# Substitutions in a nanobody against a putative restriction endonuclease domain-containing protein

The target was a bacterial putative restriction endonuclease domain-containing protein.

Target sequence: MMVANPTRHYTLEEYFELERRDEERYEYWNGEVFCMSGVSPEHDQIESNLNFHLRNKLAGRNCRVFLANMRIKVPSAPPYRYADLSALCGEARFEKIGGVDALTNPSLIIEVLSESTEAYDRGDKFTHYKSVPTFSEYLLIAQHRPHVTQFVKQDEGSWLQHEFNDLNAALNLVSLGCELTMTEVYQNITFDENAPPYNLRPSS

Starting nanobody: EVQLVESGGGLVQAGGSLRLSCAASGSTFSSDFMGWYRQAPGKQRVVVASIDDDGQTAYSNSVKGRFTISRDNAKNTVYLQMNSLKPEDTAVYYCWLFAENNKPYWGQGTQVTVSS

The two are predicted to dock like this:
């Protein structure tokens, strides 16, 4: 992530002008603008796998899957944020913000992690997404080893965390009412056979 | 706005073949993802086959090798060639697609009945 001009504060109108003119995607925070640079081949392949498999599982249901160019209205981090994927079942709703559409009612948000974004995606970005009224399920997908972290909203203010480390495992996507397997997420991904195993904690 | 009309269903003996067609119509549209699912009474839907705008296909394990999905973009039509049919293939078959802005559409279905 690169700041477009690190010595300059941007107004919201200046940010919207940048977004209207440029083919790059940008995010705004307190006068600073961050360029959402390109992604690795593994990141792109995982996003493609999710799009393919989720849309197959949702066939014939009134559900929508949106990719990395869809803006999400995030009330605590105006004007909006970009996720790698967002989805919902039911009618998708949009609001014009700075002249562009932003999705207002995702239930599922997915981020594919990179070294440069992992702390943000696990921390502040997740916290900001909680200001989205319909947001109820969050996936963090590692790209260099088989690891998915799932958060499912329980009671007001609480979230249940699950972790999946086995290619033979399956996730129940509560918000979409479908199952997603680790082999589907990582289709056509080659992992470094010498990488150490990833164990955040013992299975509970 | 987008309308899907399935055809080609019917009654067939086990071992036989059917070809399903699904014509998509509406104003200007393009679809990057089309497919077929089926549902028998009292059972969960089963996604049968899909094809994307690059021609990449996927099949459920129960139909792999017997069914072939194809699309004709000039006619906005998706096909399902069903060979070596089994009684377990008996179901209502629905075509589906995602149009621009990932908006989903599906047809009213066509009955396929495979007698033993």

All structures and binding changes described here were computed predictions, not experimental observations.

## Trial 1: D32P+A58E

Binder Asp32 in CDR1 (numbering is sequential along each chain) formed a salt bridge with target Arg55, and Ala58 in CDR2 rested against target Phe52. The pair was predicted to be strongly destabilizing for binding. No reliable complex emerged; losing the salt bridge or placing a charge beside an aromatic ring could have been responsible.

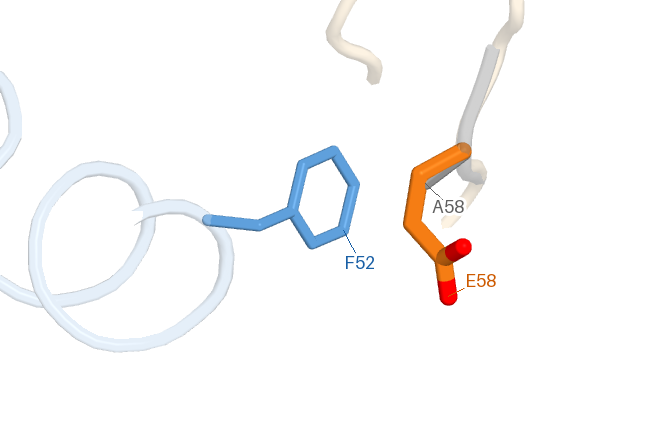
A58E overlaid on the parent pose near target Phe52, with the old side chain gray, the new one orange and target residues blue. Only one of the repeated predictions is pictured each time, with dashes for its possible hydrogen bonds; the discussion ignores those that don't recur across predictions.

## Trial 2: F98D+E100S

In CDR3, binder Phe98 lay against target Arg55, while Glu100 made no steady contact. For this binder, the substitutions greatly hindered predicted binding. The variant could not be placed confidently. Aspartate might have paired with arginine, but perhaps could not replace the ring's broad packing surface.

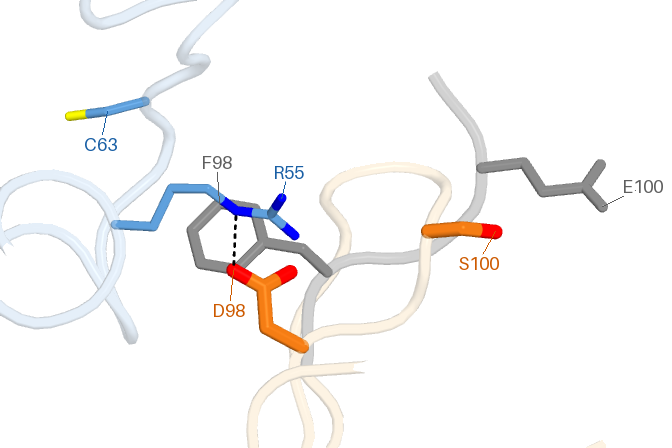
F98D+E100S with target Arg55 and Cys63.

## Trial 3: S50W+A58V

In CDR2, binder Ser50 hydrogen-bonded to target Asn56, and Ala58 touched target Phe52. Binding was expected to fall sharply. The pose was uncertain, possibly because the larger side chains crowded the target helix and removed a hydrogen bond.

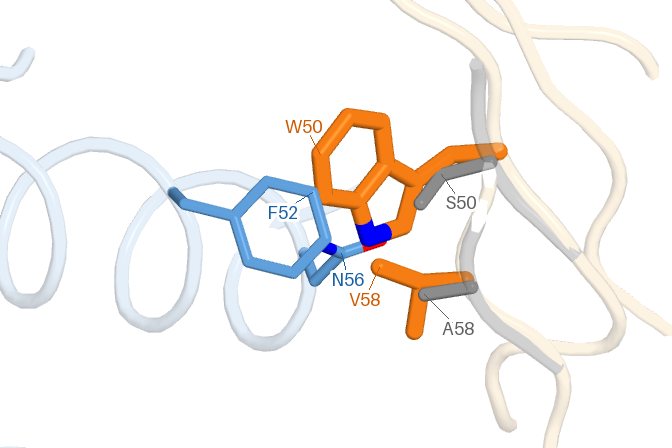
S50W+A58V overlaid on the parent pose, with target Phe52 and Asn56.

## Trial 4: D32S+A58F

Serine replaced binder Asp32, the partner of target Arg55, and phenylalanine replaced Ala58 beside target Phe52. The variant was predicted to bind far less tightly than the parent sequence. It had no dependable pose, and either lost charge or added bulk may have been the cause.

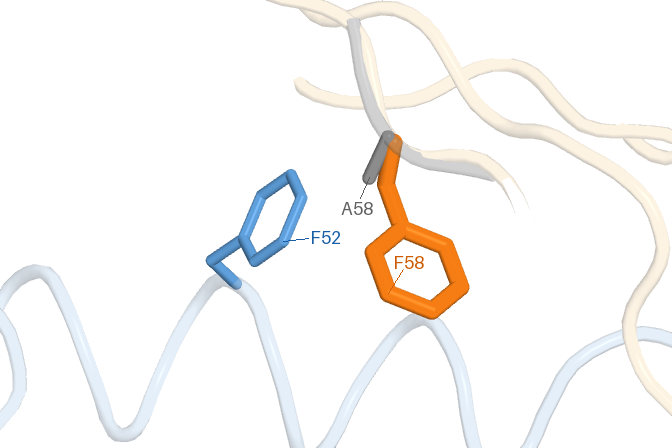
A58F overlaid on the parent pose, with target Phe52.

## Trial 5: F33R+W96D

Binder Phe33 in CDR1 contacted target Phe52, Arg55 and Asn56, while Trp96 in CDR3 covered target Asn56 and Ala59. Together, the substitutions severely compromised predicted affinity. No convincing complex formed, plausibly because two aromatic packing surfaces had become charged groups that are costly to bury.

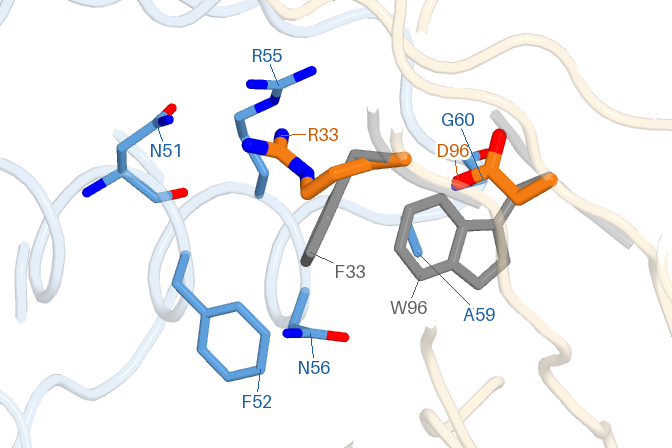
F33R+W96D overlaid on the parent pose, with target Phe52, Arg55, Asn56 and Ala59.

## Trial 6: F98D+N102T

Binder Phe98 leaned on target Arg55, and Asn102, also in CDR3, made backbone-mediated hydrogen bonds with target Arg64 and Val65. The computed effect on binding was strongly destabilizing. The new contacts were unresolved. Sharing F98D with trial 2 cast suspicion on that substitution without isolating it.

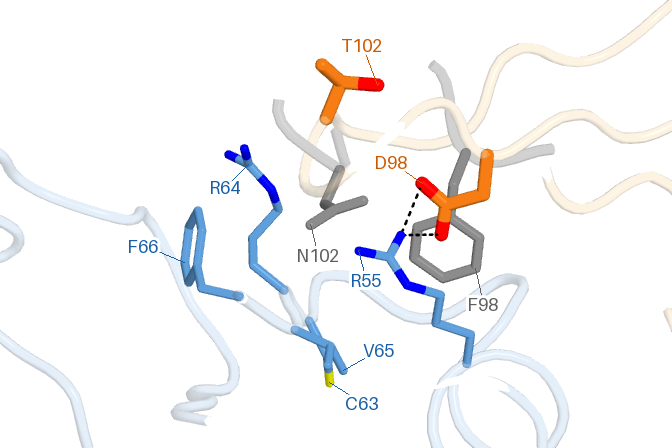
F98D+N102T with target Arg55, Arg64 and Val65.

## Trial 7: P104E

Binder Pro104 in CDR3 rested against Arg64 on a target strand. Glutamate here greatly helped predicted binding, and the variant replaced the starting design as the parent sequence.

The pose shifted, with Glu104 lying against target Ala59 and hydrogen-bonding to the backbone of Gly60 in the same loop. Binder Phe33 exchanged contact with target Asn56 for Asn51, and binder Ser50 reached target Phe52. In the framework, Tyr37 left target Gly60 and bonded to the backbone of target Asn56, while Arg45 lost its bond to target Ala59. No salt bridge appeared for Glu104, so the gain may have come from its hydrogen bond, or from relief of proline's backbone constraint letting the nanobody settle differently.

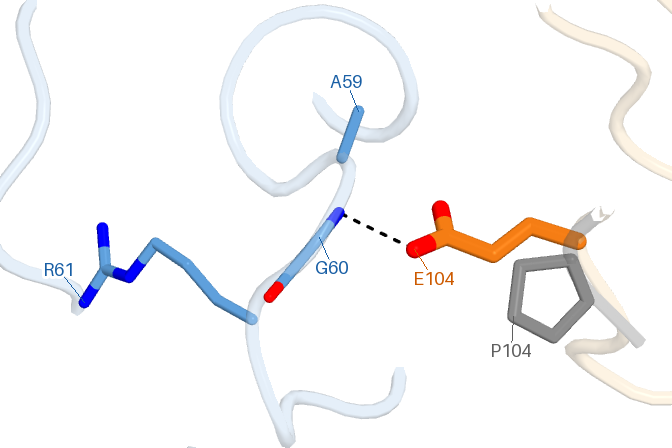
P104E with the old binder overlaid on the new pose, beside target Ala59, Gly60 and Arg61.

## Trial 8: F33L

Binder Phe33 now sat against target Asn51, Phe52 and Arg55. With leucine, binding was expected to drop steeply. No trustworthy pose remained, suggesting that hydrophobicity alone could not stand in for a flat aromatic ring.

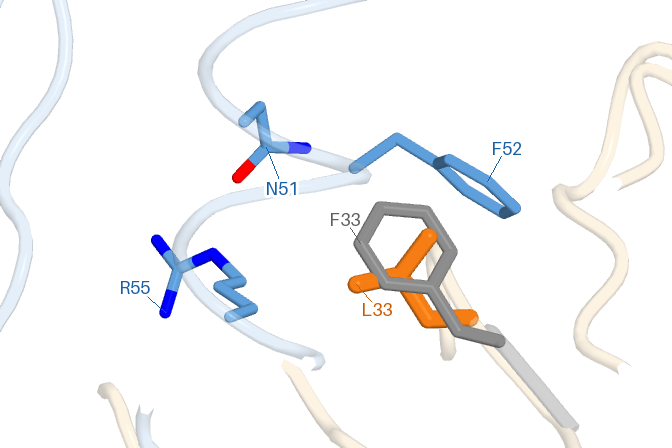
F33L with target Asn51, Phe52 and Arg55.

## Trial 9: N102Y

Binder Asn102 hydrogen-bonded to target Arg55 and the Val65 backbone, and touched target Arg64. The tyrosine variant was predicted to bind less tightly than the parent sequence. Tyr102 merely packed against Arg55, which apparently did not repay the lost hydrogen bonds.

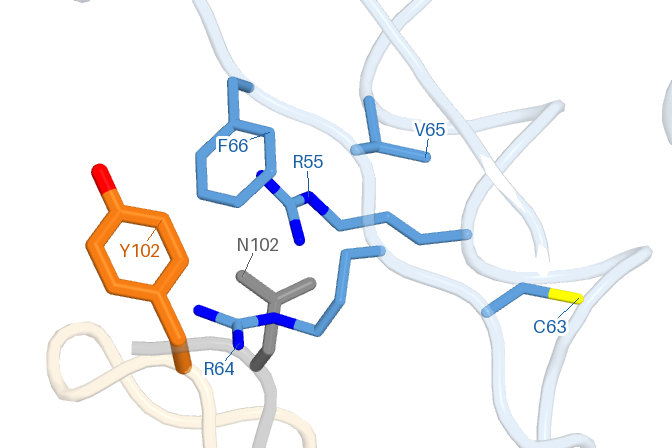
N102Y with target Arg55, Arg64 and Val65.

## Trial 10: M34V+E100S

Neither binder Met34 in CDR1 nor Glu100 in CDR3 touched the target consistently. Introduced together, the substitutions improved predicted affinity, and both entered the parent sequence. The new residues likewise made no steady contact, although binder Tyr37 gained another hydrogen bond to target Asn56. The effect was presumably indirect and could not be assigned to either substitution.

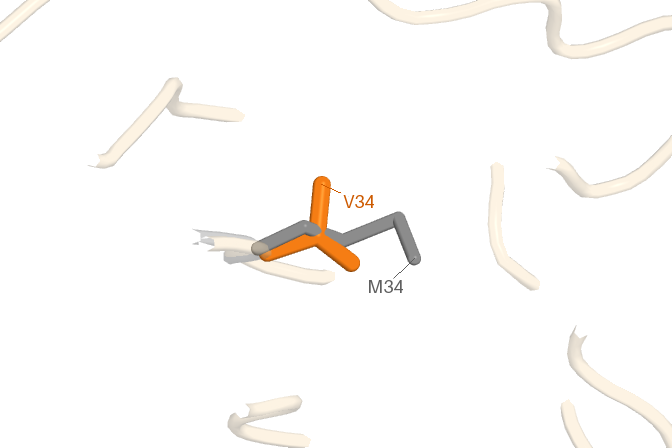
M34V, with no target residue near enough to draw.

## Trial 11: T57N+N102D

Binder Thr57 in CDR2 hydrogen-bonded through its backbone to target Gln187, and Asn102 bonded to target Arg55. The pair was computed to be roughly neutral for binding and was not kept. Asn57 preserved the backbone bond, while Asp102 formed salt bridges with target Arg55 and Arg64. The cost of stripping water from those charges may have offset their attraction.

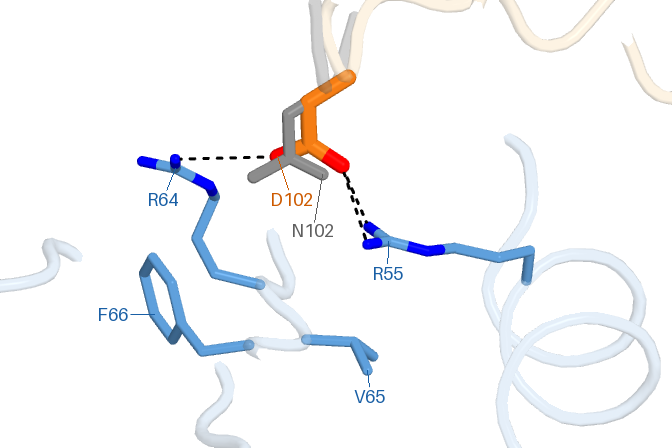
N102D with target Arg55, Arg64, Val65 and Phe66.

## Trial 12: F33N

Asparagine replaced binder Phe33, whose ring met target Asn51, Phe52 and Arg55. This hindered modelled binding. Asn33 only grazed target Phe52. Binder Tyr37 lost a hydrogen bond to target Asn56, and binder Trp96 lost its packing there; binder Gln56 gave up a bond to target Asn49 and touched Phe52. Removing the ring thus seemed to loosen neighbouring contacts too.

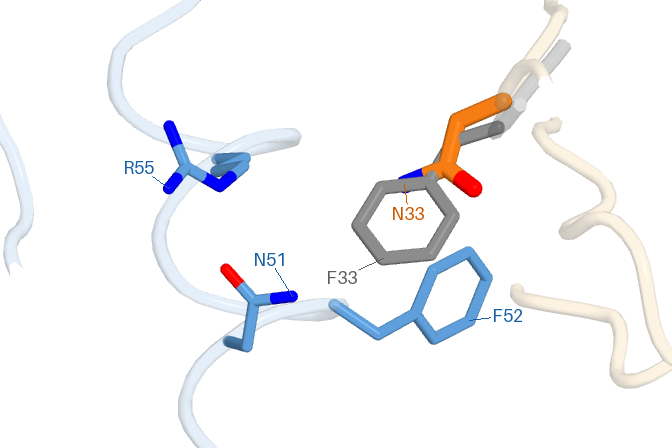
F33N with target Asn51, Phe52 and Arg55.

## Trial 13: F98K

Binder Phe98, still against target Arg55, became lysine. Binding was expected to fall far below that of the parent sequence. The complex could not be modelled reliably, probably because lysine removed the aromatic face and brought a positive charge near the arginine.

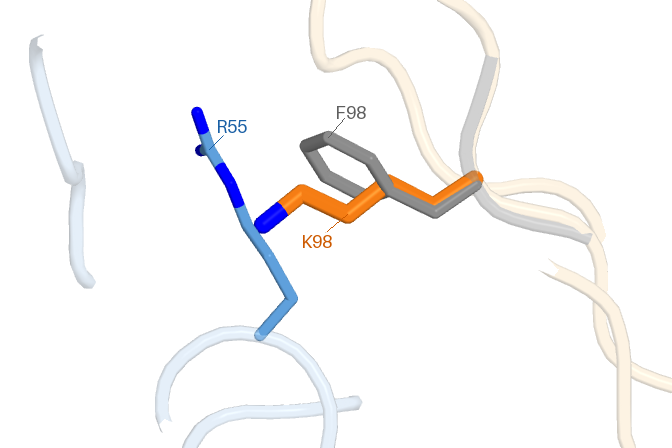
F98K overlaid on the parent pose, with target Arg55.

## Trial 14: I51P+F98S

Binder Ile51 in CDR2 brushed target Phe52, and Phe98 contacted target Arg55. The variant was predicted to bind much more weakly than the parent sequence. It adopted a different pose, with Pro51 just reaching target Trp159 and Ser98 lacking a steady partner. Loss of the ring, backbone distortion by proline, or both could have displaced it.

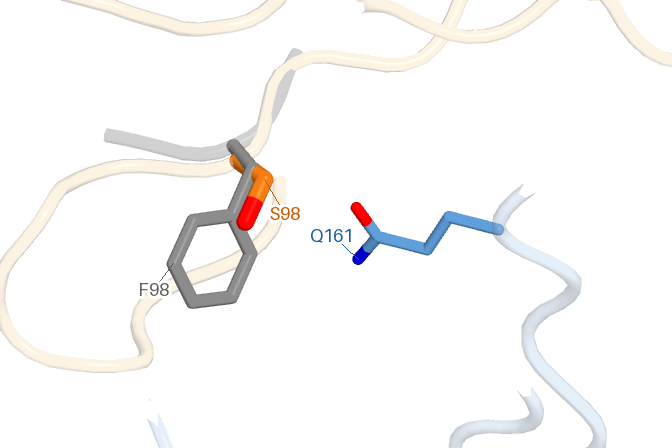
F98S with the old binder overlaid on the new pose, near target Gln161.

## Trial 15: A58Q+W96D

Binder Ala58 adjoined target Phe52, while Trp96 spanned target Arg55, Asn56 and Ala59. The substitutions left predicted affinity heavily compromised. No pose was well supported. Crowding at position 58 and loss of the indole surface were both plausible causes.

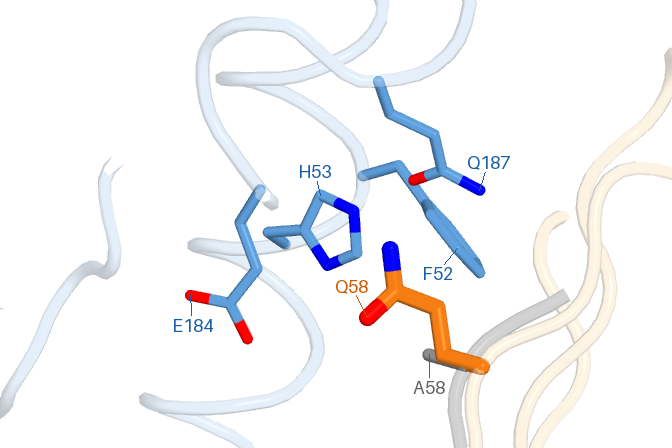
A58Q overlaid on the parent pose, with target Phe52, His53, Glu184 and Gln187.

## M34V+E100S+P104E and the preferences of the target

The best design carried M34V+E100S+P104E. Its interface was modelled with confidence, and its predicted binding was far better than that of the starting nanobody.

Final sequence: EVQLVESGGGLVQAGGSLRLSCAASGSTFSSDFVGWYRQAPGKQRVVVASIDDDGQTAYSNSVKGRFTISRDNAKNTVYLQMNSLKPEDTAVYYCWLFASNNKEYWGQGTQVTVSS

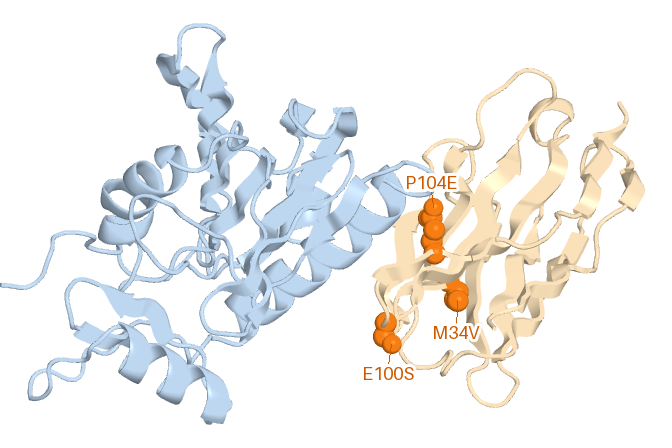
The final complex, with the target pale blue, the binder pale orange and side chains that differ from the start as orange spheres.

The predictions favored aromatic packing on the target helix bearing Phe52, Arg55 and Asn56, supplied by binder Phe33, Phe98 and Trp96. Single substitutions supported the two phenylalanines, whereas Trp96 was only changed in pairs. Around this core, binder Tyr37 and Ser50 hydrogen-bonded to target Asn56, binder Gln56 to target Gln45, Asn49 and Asn188, and the backbone of binder Thr57 to target Gln187.

They also favored glutamate over proline at binder position 104, facing the target's Ala59–Gly60 loop, and Val34 with Ser100 as a pair. A small polar or acidic side chain appeared to suit binder position 102 better than tyrosine, though the variant with added salt bridges brought no net gain. The predictions argued against replacing the core rings with aliphatic, polar or charged groups and, more tentatively because these changes never came alone, against enlarging binder Ser50 or Ala58 beside target Phe52.